# Fitting a nanobody to a fungal polyketide cyclase/dehydrase

A tryptophan on a helix was the landmark of this site, on a polyketide cyclase/dehydrase from the Ustilaginaceae. With it came leucines, valines and methionines, an arginine, and a glycine-rich loop.

The target sequence: MSNPSHPPSRVIETTIHISAPLPTIRSILLDFQSYPTWSRFIASITPPSSSTELSIGTPLTVTLNPPGGSTMALTPHVVHLDDKGFGWQGHLANVTGLLDGKHLFLLEEEEEEEGGEGGTIFRHREEFGGVLYTPLMSWLGMGSRTKDGFEVFGEALKKRAEEVAGKQLS

The starting nanobody: QVQLQESGGGLVQPGGSLRLSCAASGSISSIDFIGWYRQPPGKQREWVATIFSNGFTYYADSVKGRFAISRDNAKNTVYLQMNDLKPEDTAVYYCNAMKDFSQSWGQGTQVTVSS

Backbone model:
């Protein structure tokens, strides 16, 4: 009777290859204090001043600069955190069910045996829900602006991570 | 940055009606969408209704069929017609406008539904 479930079509995702070890890229992604020096799309990520360690449920203040748009702030909370990734859950206007987004930064090592070079694939992903998804993401073009921001972020991360990895290897 | 001013709140008996207004300092035809939100006493702010620049409207389930959002571009004003009001509609009502990911909030107008 039931079919295997299909992935939701309400996903924006970009991928980029980075010539750097996974732990190096992960440490850059979690070094929130340094974001203003290298990241334009995600201008800042600020955990609570009382928190010394990031954990599931930690609230964050995130400032974004979407391409073609104004600076915006979000107050999401951490929902994904492991050795290969990090992510948060946000809500437009802090109202659940309007436009909800799970924002994921995912890393996967490439097999050295096959390519000889090695490296890491960075997957930048947002999974959306909410009653205003279609008018916001499709009709008003916010989805394509989000994807453009993900691509800009991925290039900036690649540049930063490869610079850091180059210093570590010399 | 557009500025928003709500008006039209007040005290009304259950079953009554009110019309809220959200006046914008600039042209609302250039704004992507304008929405109404409400914050009941001691509760989190919740969404009520939204009108998009193309005229499409969306409503929360709790108000569908009782509330109607509309706009008058010549007056740069968005309205919320609230009919068949219930005590649970008591809240501060806010309007919010979105353009290019940037949001602007009004200061709110109080609606009290009490016998």

Every structure and outcome here reflects a computed picture of the interface, with nothing measured at the bench. Numbering runs sequentially along each chain, without an antibody scheme, and all swaps were made in the binder.

At the start, the binder's CDR1 and CDR2 loops met the target from Leu132 to Leu140, including the landmark Trp139. Its framework covered the target's Ala93, Val95 and Leu98, while CDR3 hydrogen-bonded to Ser70 and formed a salt bridge with Arg145.

## CDR3 and its companions in CDR2

The variant F101W left predicted binding unchanged. The binder's Phe101 had rested against the target's Pro66, Met72, Met142 and Arg145. Tryptophan kept all but Arg145, so its larger ring found no new partner. The starting design remained the current lead.

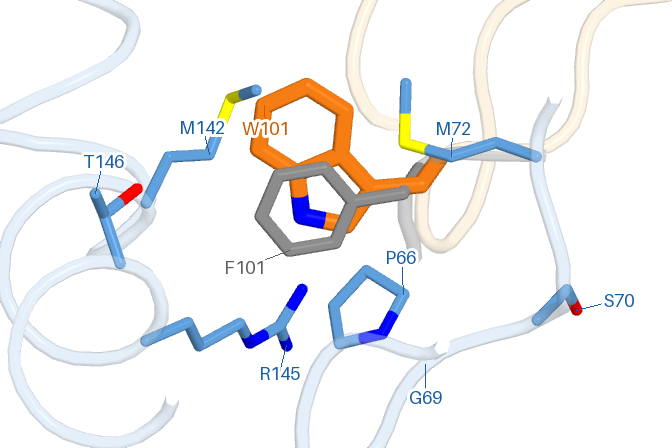
F101W near the target's Pro66, Met72, Met142 and Arg145, with the old side chain gray, the new one orange and target residues blue. Each close-up shows one of several predicted models, with close polar atoms joined by dashes; the text counts only contacts that most of the models share.

S53T+S102D ranked about level with the current lead and was set aside. Neither serine nor threonine at binder position 53 held a lasting contact, and Asp102, like the serine before it, only grazed the target's Ser70.

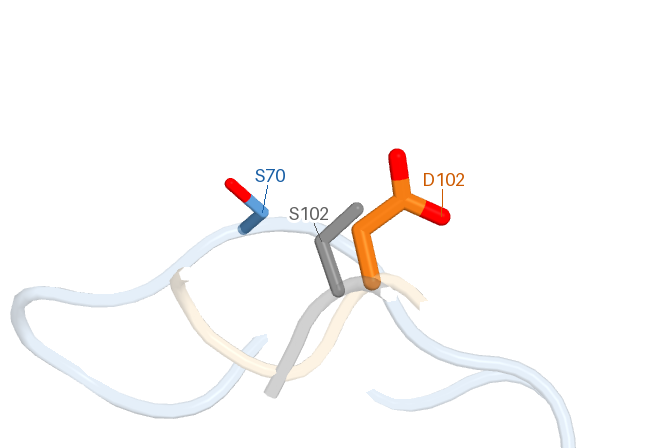
S102D beside the target's Ser70.

S53N+S102A ranked higher and became the current lead. The binder's Asn53 now brushed the target's Leu140, and Ala102 skimmed Thr71 as well as Ser70. Binder Thr50 also met target Leu132, but that had happened in the previous variant without benefit. Such light contacts did not explain the gain, and neither swap could claim it alone.

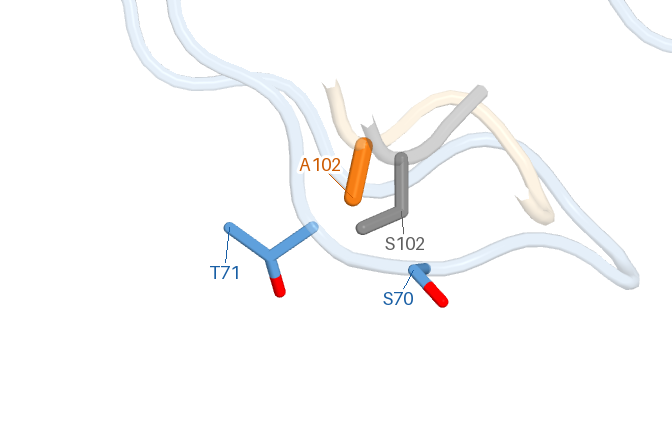
S102A beside the target's Ser70 and Thr71.

With Y58F+D100N, predicted binding improved, and both swaps were kept. The binder's Phe58 lay against the target's Leu132, Pro135 and Trp139, just as tyrosine had. Binder Asn100 preserved the backbone-to-backbone hydrogen bond with target Ser70, while its packing shifted from Ser70 to Gly69. Shedding a hydroxyl beside nonpolar residues may have helped, as may shedding a charge beside the loop; the pairing left that open.

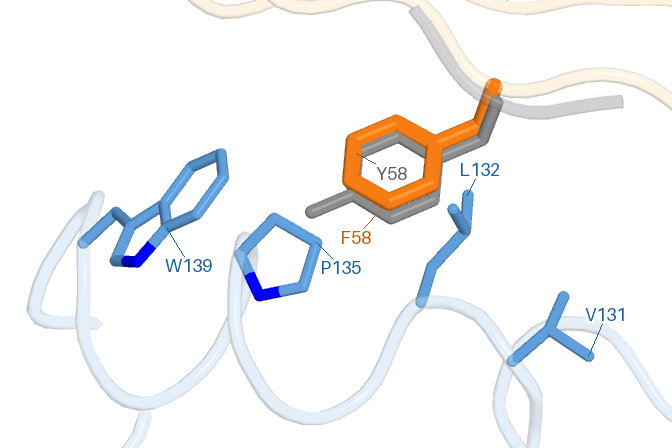
Y58F among the target's Leu132, Pro135 and Trp139.

M98F was predicted to strengthen binding and was carried forward. The binder's Met98 had scarcely reached the target's Leu92, whereas phenylalanine settled against both Leu92 and Met142. Binder Asn100 also gained a hydrogen bond to the backbone of target Gly68. The broad, rigid ring probably filled a hydrophobic space that methionine had left open.

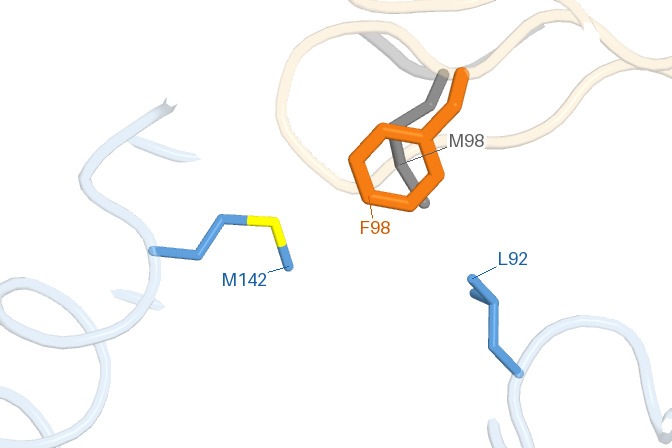
M98F with the target's Leu92 and Met142.

F58H+F101A ranked far lower and was dropped. In the current lead, Phe58 covered the target's Leu132, Pro135 and Trp139, while Phe101 met Pro66, Gly69, Met72, Met142 and Arg145. The variant could not be placed reliably on the target, so its contacts were unknown. Losing hydrophobic surface in both loops was a plausible cause, though the blame could not be divided.

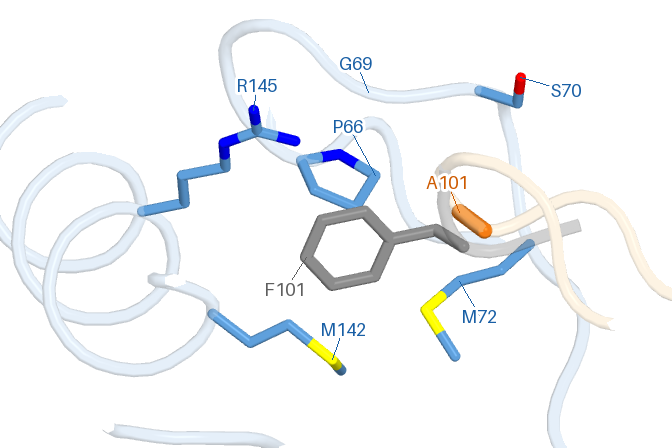
F101A, laid onto the earlier design's pose, near the target's Pro66, Met72, Met142 and Arg145.

## Along the target's helical residues

D32N reduced predicted binding, so the binder kept Asp32. Both side chains leaned on the target's Leu140. Elsewhere, binder Asn54 lost touch with target Trp139, and binder Asn100 lost its hydrogen bond to Gly68. Removing the charge may have acted indirectly, since the local contact offered no explanation.

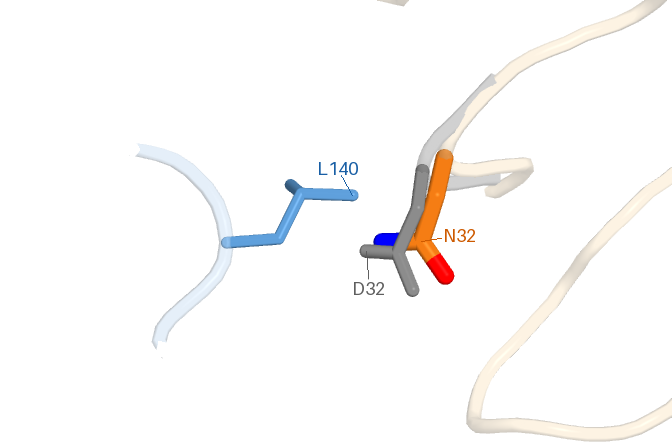
D32N beside the target's Leu140.

F101Y was expected to make a stronger binder, and this variant became the current lead. Tyrosine had the same target neighbors as phenylalanine: Pro66, Gly69, Met72, Met142 and Arg145. Its hydroxyl may have suited the polar edge of this patch, but no new hydrogen bond appeared to support that idea.

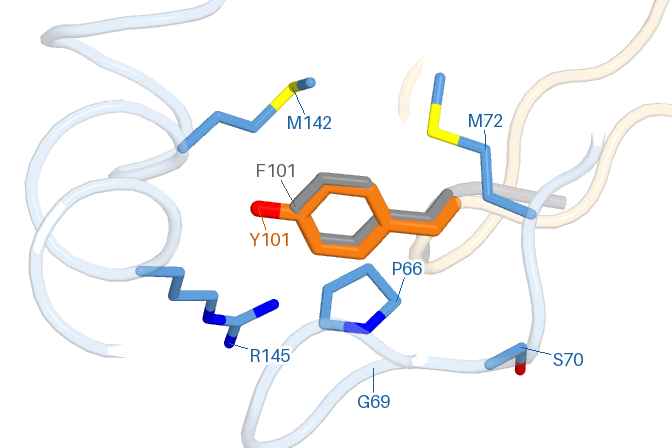
F101Y among the target's Pro66, Gly69, Met72, Met142 and Arg145.

F33L+F58S was predicted to weaken binding greatly and was discarded. The binder's Leu33 kept target Leu136 but lost Leu140, and Ser58 gave up Leu132, Pro135 and Trp139 altogether. Binder Phe52 also left Leu136, and Asn100 loosened its hold on Gly69 and Ser70. A new hydrogen bond from binder Tyr101 to the backbone of target Met142 did not compensate. Smaller side chains probably covered this nonpolar surface poorly, though either swap could have dominated.

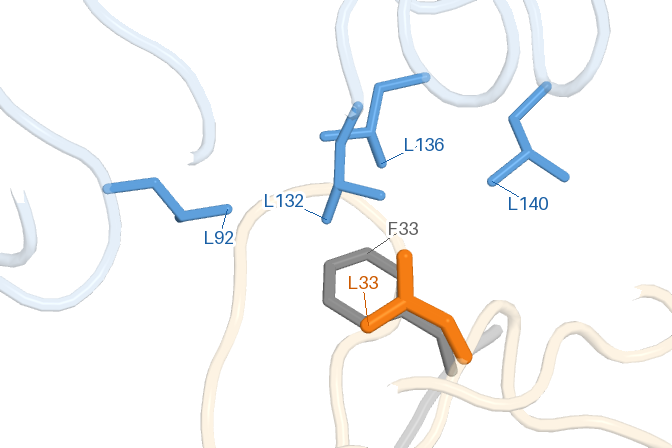
F33L near the target's Leu132, Leu136 and Leu140.

After F56K, predicted binding was much the same, and the current lead kept Phe56. Lysine lay against the target's Trp139 as the ring had, perhaps using the hydrocarbon stretch of its side chain.

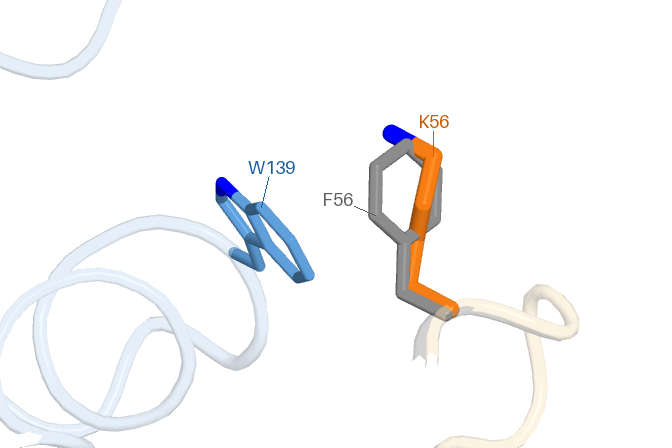
F56K beside the target's Trp139.

D32N, now tried on the lead carrying Tyr101, again ranked lower and was not kept. The contact with target Leu140 survived, and binder Asn54 again parted from target Trp139. The repeat supported a preference for aspartate without revealing its cause.

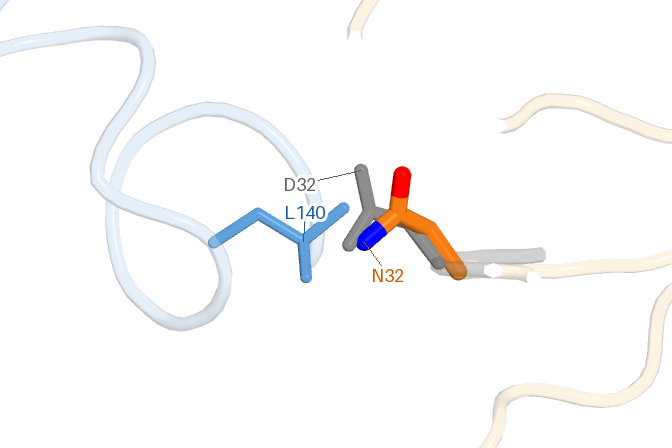
D32N in the Tyr101 design, beside the target's Leu140.

## The leucine-rich patch and its rim

F98N+A102L was expected to be a weaker binder, and the current lead stood. The binder's Asn98 lost the ring's contacts with target Leu92 and Met142, while Leu102 only skimmed Ser70 and Thr71. Given the earlier gain from M98F alone, the missing ring was the likelier cause, although this pair did not isolate it.

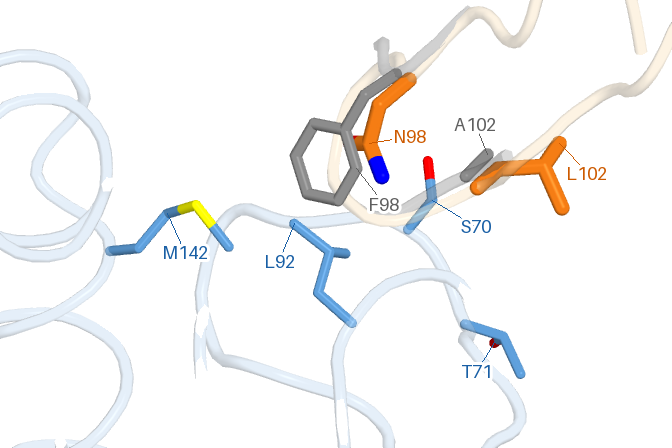
F98N+A102L with the target's Ser70, Thr71, Leu92 and Met142.

F33I sharply reduced predicted binding and was rejected. Isoleucine still reached the target's Leu136 and Leu140, but binder Phe52 came away from Leu136, as it had in the variant containing Leu33. Being hydrophobic was evidently not enough here. The flat ring of Phe33 may have helped seat the neighboring CDR2 loop.

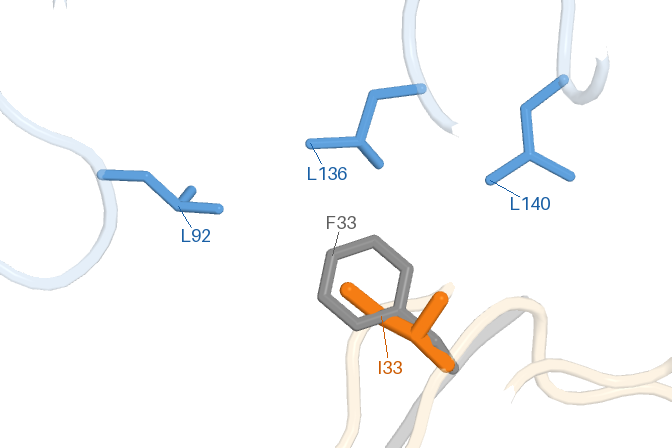
F33I near the target's Leu92, Leu136 and Leu140.

T50I improved predicted binding and joined the current lead. The binder's Thr50 had only brushed target Leu132, whereas isoleucine nestled against Leu98, plausibly a better match for nonpolar surroundings. Binder Phe33 gained target Leu132, and binder Arg45 gained Val95. Meanwhile, the binder's Phe33 and Phe52 left Leu140, and its Asn54 left Trp139, suggesting that those contacts were dispensable.

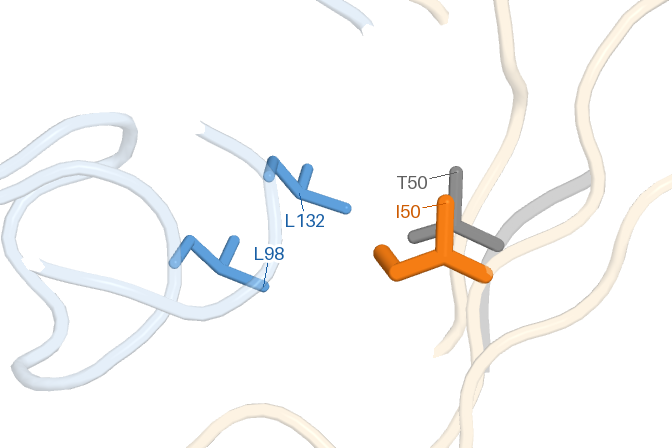
T50I with the target's Leu98 and Leu132.

N54L+F56E made no clear difference to the ranking and was not adopted. The binder's Asn54 had grazed target Trp139, and leucine found no lasting partner. Glu56 still rested on Trp139, as phenylalanine and lysine had. Binder Phe58 regained Trp139, while Tyr101 lost target Arg145.

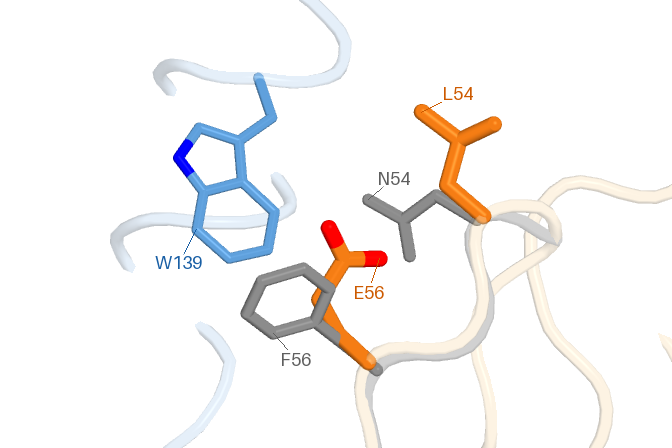
N54L+F56E near the target's Trp139.

## The whole interface

The best design carried T50I+S53N+Y58F+M98F+D100N+F101Y+S102A. It ranked far higher than the start, and its interface was predicted with confidence.

Its sequence: QVQLQESGGGLVQPGGSLRLSCAASGSISSIDFIGWYRQPPGKQREWVAIIFNNGFTFYADSVKGRFAISRDNAKNTVYLQMNDLKPEDTAVYYCNAFKNYAQSWGQGTQVTVSS

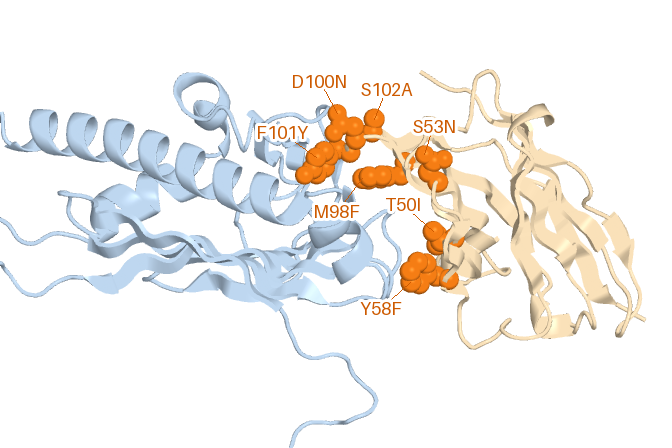
The final complex, with the target pale blue, the binder pale orange and side chains that differ from the start as orange spheres.

The predictions favored broad, well-shaped hydrophobic coverage of this target. That meant binder Phe33 against the target's Leu132 and Leu136, Phe98 against Leu92 and Met142, and Ile50 against Leu98. At binder position 101, tyrosine was the preferred ring for the patch around target Met72 and Arg145. Phenylalanine at 58 and asparagine at 100, which hydrogen-bonded to the glycine-rich loop and Arg145, were supported only by paired swaps. The binder's Tyr37, Arg45, Trp47, Phe52 and Trp105 also lined the interface but were never varied.

Binder position 56 appeared permissive, accepting either charge beside the landmark tryptophan. The predictions argued against replacing Asp32 with asparagine, against an aliphatic side chain at 33, and against the combinations that put smaller or polar residues in place of phenylalanine at 58, 98 or 101.